# A nanobody against a Stackebrandtia sigma-24 subunit

## The starting interface

The starting design was a 115-residue nanobody modelled against an ECF-subfamily RNA polymerase sigma-24 subunit from Stackebrandtia.

Target sequence: MRVRHDAEFQEYARSKLDSMRYFAYLSCGDWHRAEDAVQVAFVKLYAAWGRAARESLDAYTRRIVVNVLINEGRRFRFRREHLDDDPAVPVTWDGDDRSDDRMVLLQALSGLPRRQRITLVLRFWEDLSVEQTAAIMRCSPSTVKSQSVKGLAAMRDRLSGSFPTLPKGATA

Starting design: QVQLQESGGGLVQPGGSLRLSCAASGSVEGIFFMGWYRQPPGKQREWVATIHFNGGTNYADSVKGRFAISRDNAKNTVYLQMNDLKPEDTAVYYCNAGTLRGRSWGQGTQVTVSS

Predicted starting complex, target first:
């Protein structure tokens, strides 16, 4: 039983490690904080492995990551967002890899309040519903909607006129 | 995810006009800007025009004054009005949308300017 649980957990963690790291990175802008949050989340998930519902393993893990990232911010440990060392990204775009686009988007995200940033990443990077996002953020669907509206407005304002007209390294 | 569908391409004589449409569906709330690129025969894809959510527009020098990009927010649709068309405007025209996941692209619509 315990050996089987360990093998199942290790397979899950291995399969999700990169995606959870990148989710955390988009959510906080700091690779080291992202790595630490994911490590904390997997330790907590392992401790709860026998009780975790199968259909909600990803949601449970994301909720722990979010809690770690929010609690670190509430301790007022500020760090400038680093844009020079992007991790390997499994999916960054629908058919095009545009490194200039990514840097502009990350800079725009850095200007958002922490909860708005995380809400946008859950809604529009992870493509989760309002209800799924609300469950992860432990807030109402109405709060998710208002945070999304505010976050999208802030992103649109910061992106106004700043997005490159041609991709780096290509003419089209 | 955002899906884009272009329409309005076709064959037109020099000096003529066409209006391209690009309808967006899916997670349209996450769109920050939309625009048009084109790929002339045997050439690389090149930028044509961009419209931002705040209404700001930008154009490539080769189309400035002849092309106009606009948006209908109620229909989640962007238009490219192309006037005074020239043979060098012949290309497959692609719509794109900028999202947090990067750019989404349509399948393209052919514009041919020929006498």
């Amino acid at each position: 039983m315990r050996v089987r649980h360990d093998a199942e957990f290790q397979e899950y963690a291995r399969s999700k490690l990169d995606s959870m790291r990148y989710f955390a990175y988009l959510s906080c802008g700091d690779w080291h904080r992202a790595e630490d949050a994911v490590q904390v989340a997997f330790v907590k998930l392992y401790a709860a492995w026998g009780r975790a519902a199968r259909e909600s393993l990803d949601a449970y893990t994301r909720r722990i990551v979010v809690n770690v990232l929010i609690n670190e911010g509430r301790r007022f440990r500020f760090r400038r967002e680093h844009l020079d060392d992007d991790p390997a990204v499994p999916v960054t775009w629908d058919g095009d890899d545009r490194s200039d686009d990514r840097m502009v988007l990350l800079q725009a995200l850095s200007g958002l309040p922490r909860r708005q940033r995380i809400t946008l990443v859950l809604r529009f990077w992870e493509d989760l519903s309002v209800e799924q996002t609300a469950a992860i953020m432990r807030c109402s669907p109405s709060t998710v909607k208002s945070q999304s509206v505010k976050g999208l407005a802030a992103m649109r304002d910061r992106l106004s006129g700043s997005f490159p007209t041609l991709p780096k390294g290509a003419t089209a | 995810q955002v899906q884009l569908q272009e329409s309005g391409g076709g064959l037109v004589q020099p000096g003529g006009s066409l209006r391209l449409s690009c309808a967006a569906s899916g997670s349209v709330e996450g769109i920050f800007f939309m625009g048009w690129y084109r790929q002339p025969p045997g050439k690389q894809r090149e930028w044509v025009a961009t419209i931002h959510f705040n209404g700001g527009t930008n154009y490539a020098d080769s189309v400035k004054g002849r092309f106009a990009i606009s948006r209908d927010n109620a229909k989640n649709t962007v238009y490219l009005q192309m006037n005074d068309l020239k043979p060098e405007d012949t290309a497959v025209y692609y719509c794109n949308a900028g999202t947090l996941r990067g750019r989404s692209w349509g399948q393209g619509t052919q514009v041919t300017v020929s006498s």

All structures and effects on binding described here came from computational prediction, and none was measured in the laboratory. Numbering is sequential along each chain, not by an antibody scheme.

The binder rested on hydrophobic side chains of the target's helices. Its CDR1 residue Phe32 lay against target Leu105, Leu152, Met155 and Leu159, and its CDR3 residue Leu100 against target Leu109, Val121, Phe124 and Trp125. Binder Glu29 and Arg103 formed salt bridges with target Arg123 and Asp101, respectively. CDR2 met target Arg156 and the loop beginning at Ser160.

Each mutant was made from, and compared with, the best design so far, called the reference.

## Contacts across the three CDRs

With E29V, G30L and F53W, predicted affinity fell sharply. Binder Glu29 had paired with target Arg123, Gly30 had grazed target Phe124 and Leu152, and Phe53 had leaned on target Arg156. Valine cannot form that salt bridge, and the other mutations added bulk, but the mutant could not be placed reliably and the cause remained open.

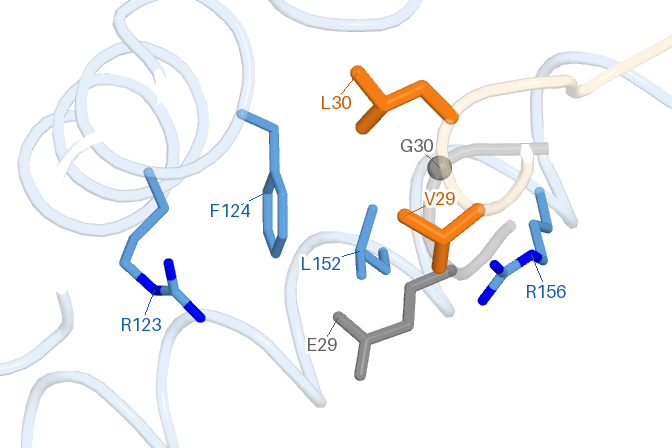
E29V and G30L near target Arg123, Phe124, Leu152 and Arg156, with old side chains gray, new ones orange and target residues blue. These views use one predicted model apiece and draw its polar contacts as dashes; only those that persist from model to model count as bonds in the text.

F33V, F53I and N54D also brought a large fall in predicted affinity. Binder Val33 and Ile53 still touched target Phe163 and Arg156, respectively, while Asp54 kept the hydrogen bond to target Ser160 and also met Arg156. Losing two aromatic rings may have mattered, but the contacts did not explain the fall.

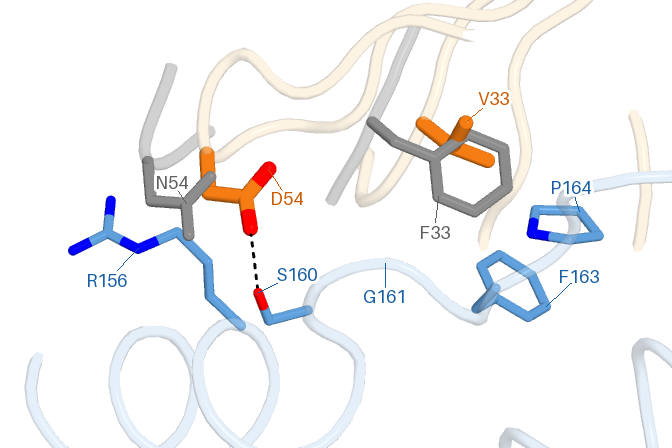
F33V and N54D beside target Arg156, Ser160 and Phe163.

For F33Y, T99M and S104N, predicted affinity fell. Binder residue 33 exchanged packing against target Phe163 for a hydrogen bond to target Asp101, possibly a poor trade, although Glu29 gained contact with target Leu152. Binder residue 99 still only brushed target Leu105, and residue 104 remained without a stable partner.

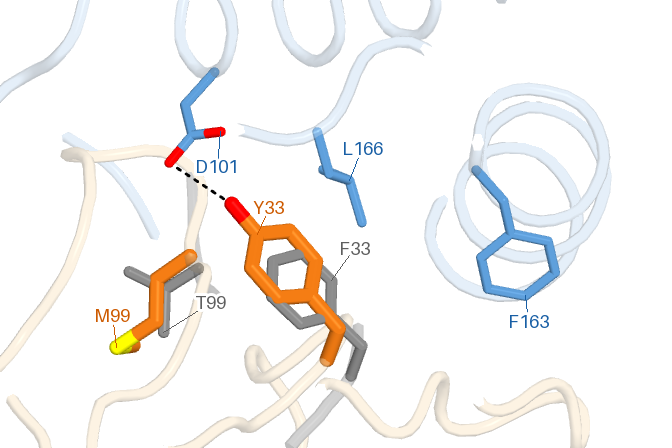
F33Y and T99M with target Asp101, Phe163 and Leu166.

Combining I31S, F53Y and R101I made predicted affinity fall steeply, and no dependable pose emerged. Binder Ile31 had bonded to target Arg156 through its backbone, and Phe53 had touched the same arginine. Binder Arg101 had lain against target Trp125 and hydrogen-bonded to its backbone. An isoleucine side chain cannot make that bond, though this mutant did not isolate its effect.

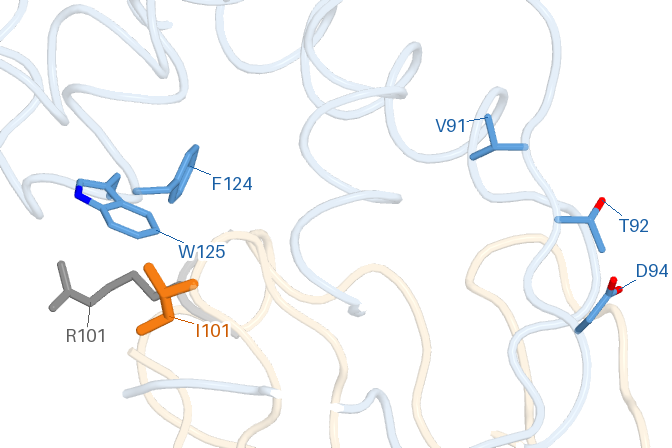
R101I near target Phe124 and Trp125.

G30P, F32Y and F33L left predicted affinity about level. The binder adopted a different pose, with Pro30 against target Met155 and Arg156. Binder Tyr32 kept only Leu105 of its four former target partners and added Val104, while Leu33 moved from target Phe163 to Asp101. This alternative offered no clear advantage, so the starting design remained the reference.

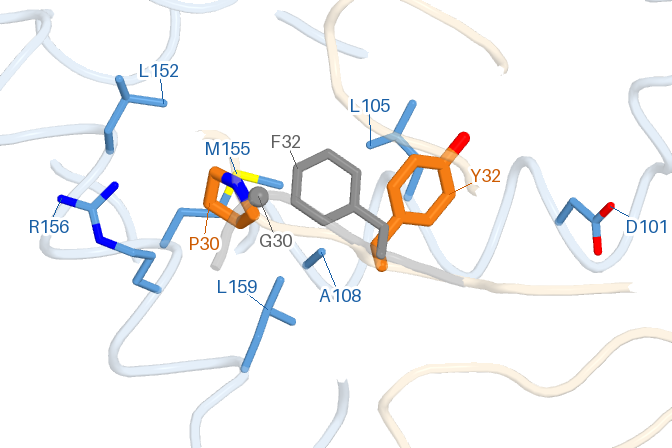
F32Y and G30P near target Leu105, Met155 and Arg156, with the old binder laid onto the new pose.

## The helical surface around target Leu105 and Phe124

With G98L alone, predicted affinity rose. Binder Gly98, in CDR3, had made no lasting contact, whereas leucine reached target Leu105 and Phe163 in a shifted pose. The added side chain probably covered hydrophobic surface that glycine could not reach. This mutant became the reference.

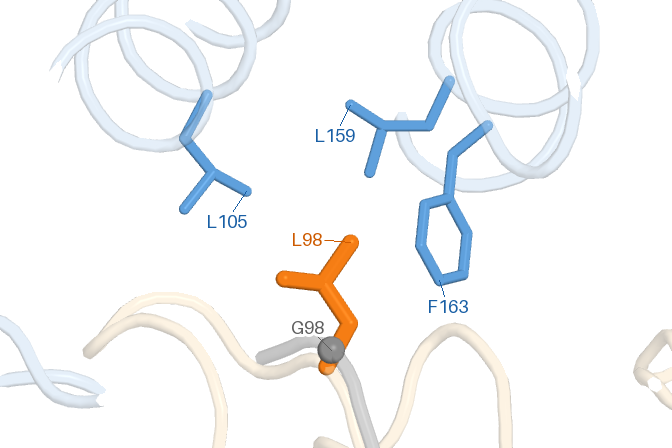
G98L with target Leu105, Leu159 and Phe163.

Adding G30F caused a large fall in predicted affinity. The ring pressed against target Phe124 and Leu152, which glycine had scarcely touched, but the pose shifted. Binder Glu29 lost its salt bridge to target Arg123 and its contact with Phe124, and binder Ile31 lost its backbone hydrogen bond to target Arg156. The ring apparently fitted only by displacing its CDR1 neighbours.

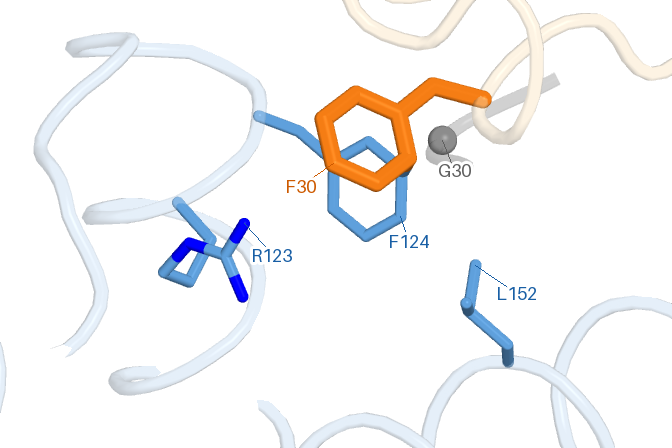
G30F beside target Arg123, Phe124 and Leu152.

After L100Y, predicted affinity fell far below the reference. Binder Leu100 had nestled among target Leu109, Leu120, Val121, Phe124 and Trp125, whereas the mutant had no trustworthy placement. Tyrosine's larger ring and polar hydroxyl probably suited this hydrophobic pocket poorly.

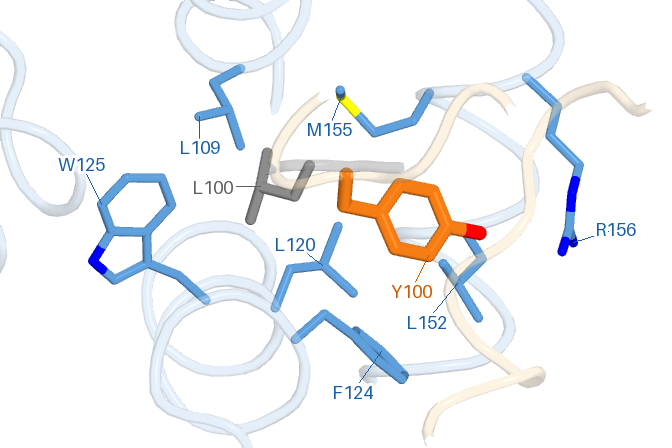
L100Y laid onto the reference pose, among target Leu109, Leu120, Phe124 and Trp125.

## CDR2 and the target loop from Ser160

H52Y, F53Y and T99I together produced a rise in predicted affinity. Binder His52 had only skimmed the target loop, but Tyr52 lay against its Ser160 and Gly161 and hydrogen-bonded to the backbone of Ser162. Binder Tyr53 stayed on target Arg156, and Ile99 remained marginal at target Leu105. The pose shifted, removing binder Ser27's hydrogen bond to target Asp127 and binder Leu98's contact with target Phe163. The new loop contacts were a plausible source of the gain, but no mutation was tested alone. All three joined G98L in the reference.

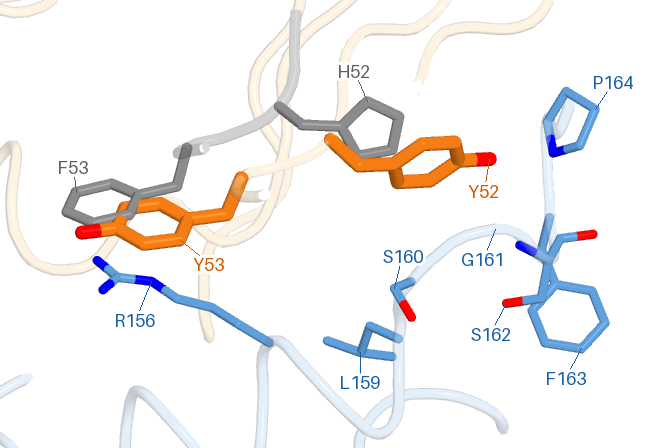
H52Y and F53Y with target Arg156, Ser160, Gly161 and Ser162.

## CDR3 and its neighbours on the helices

With L100F, predicted affinity fell. Phenylalanine kept all of leucine's partners and added target Leu120, but binder Ile31 lost its backbone bond to target Arg156. Even without a hydroxyl, a ring seemed to fit here less well than leucine.

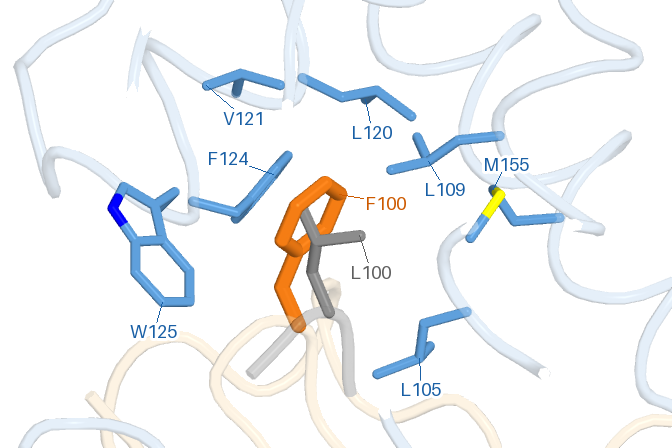
L100F among target Leu109, Leu120, Val121, Phe124 and Trp125.

The mutant carrying F32Q, L98K and R101K showed a steep fall in predicted affinity and could not be positioned with confidence. Binder Phe32 and Leu98 had both covered target Leu105, so a polar amide and a charge were probably poor replacements on that nonpolar surface. Lysine may also have failed to reproduce binder Arg101's bond to target Trp125.

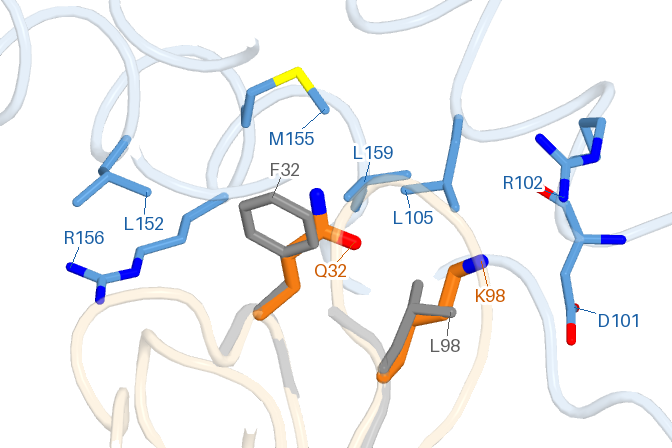
F32Q and L98K laid onto the reference pose, near target Leu105, Leu152, Met155 and Leu159.

Under Y53W, L100H and G102L, predicted affinity again fell sharply, leaving the pose uncertain. Histidine brought a polar ring to binder Leu100's hydrophobic site. The other mutations enlarged binder residue 53, previously on target Arg156, and residue 102, previously just touching target Leu105. Any of these could have contributed.

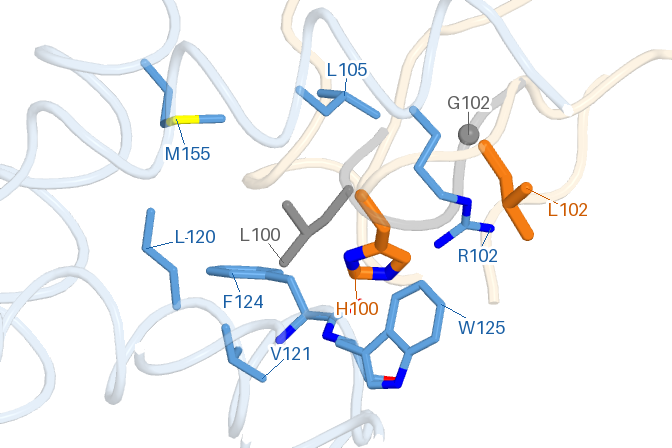
L100H and G102L laid onto the reference pose, near target Leu105, Val121, Phe124 and Trp125.

L98F made little difference to predicted affinity. Leucine had contacted target Leu105, while phenylalanine also reached target Asp101, Val104 and Leu159, and binder Trp47 gained contact with target Leu166. The site appeared to accept either hydrophobic side chain without rewarding the extra contacts, and Leu98 was retained.

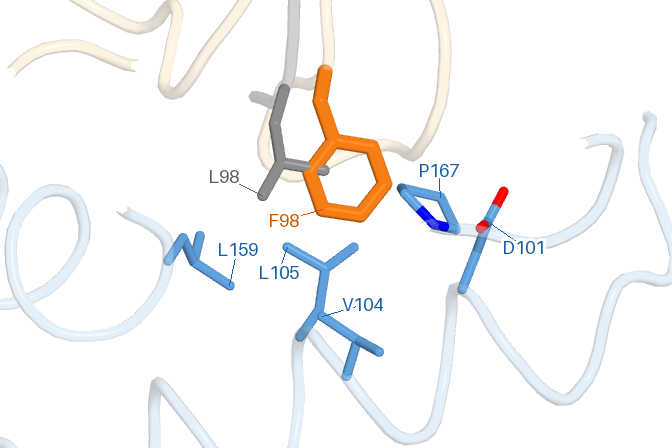
L98F with target Asp101, Val104, Leu105 and Leu159.

The charge reversal R101E led to a fall in predicted affinity. Glutamate still lay against target Trp125 but lost the hydrogen bond to its backbone, probably because a carboxylate cannot replace arginine as a donor. The pose also shifted, and binder Tyr52 parted from target Gly161.

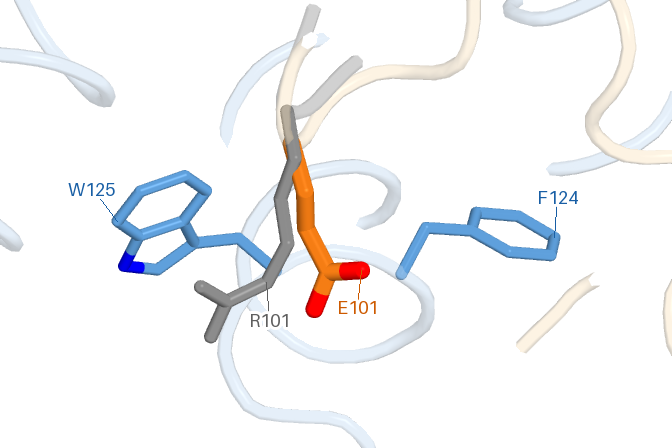
R101E beside target Phe124 and Trp125.

## CDR2 along target Arg156 to Pro164

With N54R, predicted affinity held about steady. Binder Asn54 by then had only slight contact with target Ser160, whereas arginine formed a salt bridge with target Asp157. Binder Phe33 lost contact with target Leu159, which may have offset any benefit, and the mutation was not kept.

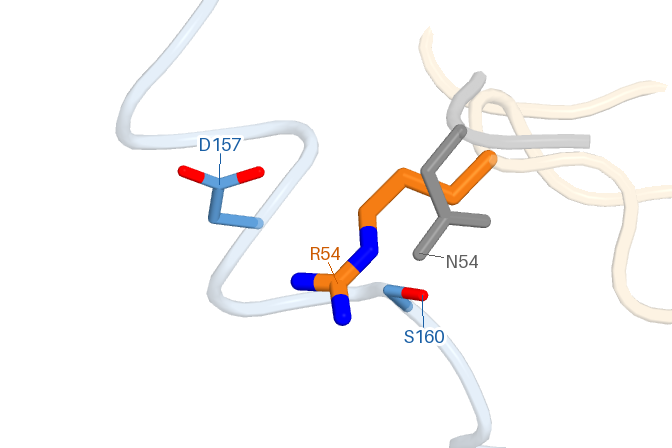
N54R near target Asp157 and Ser160.

Y53L made predicted affinity fall. Leucine still met target Arg156, but the pose shifted, separating binder Phe33 from target Leu159 and undoing binder Tyr52's packing against target Ser160 and Gly161. A flat, six-membered ring against the arginine may have positioned CDR2 better than a branched chain did.

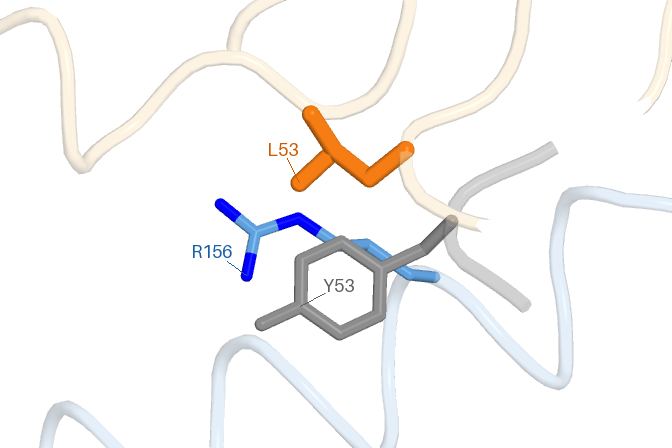
Y53L against target Arg156.

T50D left predicted affinity essentially unchanged and was not adopted. Binder Thr50 had hardly reached target Pro164, and aspartate found no consistent partner, which suggested that the position contributed little.

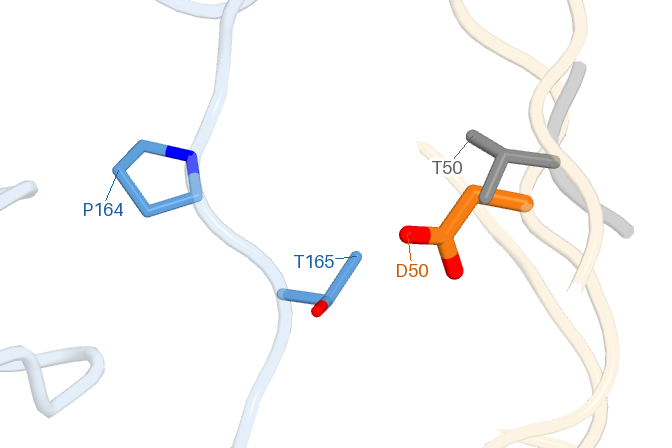
T50D near target Pro164 and Thr165.

## The whole interface

The best design carried G98L, H52Y, F53Y and T99I. Its interface was modelled with confidence, and its predicted affinity had risen far above that of the starting design.

Final design: QVQLQESGGGLVQPGGSLRLSCAASGSVEGIFFMGWYRQPPGKQREWVATIYYNGGTNYADSVKGRFAISRDNAKNTVYLQMNDLKPEDTAVYYCNALILRGRSWGQGTQVTVSS

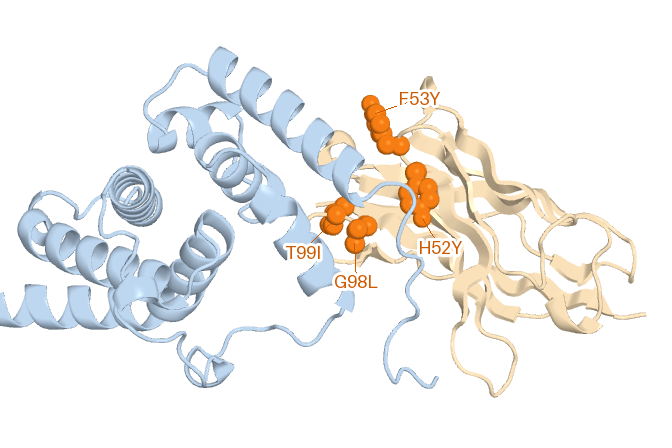
The final complex, with the target pale blue, the binder pale orange and side chains that differ from the start as orange spheres.

The predictions favored hydrophobic coverage of the target's helices: binder Phe32 on the patch around target Leu105 and Met155, leucine or phenylalanine at binder position 98, and leucine specifically at 100, beside target Phe124 and Trp125. Around this core, the favored design kept salt bridges from binder Glu29 and Arg103 to target Arg123 and Asp101, and a hydrogen bond from binder Arg101 to the backbone of target Trp125. In CDR2, it placed Tyr52 along the target loop and Tyr53 against target Arg156.

The predictions disfavored a bulky ring at binder position 30, aromatic residues at 100, glutamate at 101 and leucine at 53. Glutamine at 32 and lysine at 98 also looked unsuitable, though they were tested only in combination. Extra contacts were not enough to raise predicted affinity, and they were particularly unhelpful when CDR1 lost its backbone bond to target Arg156.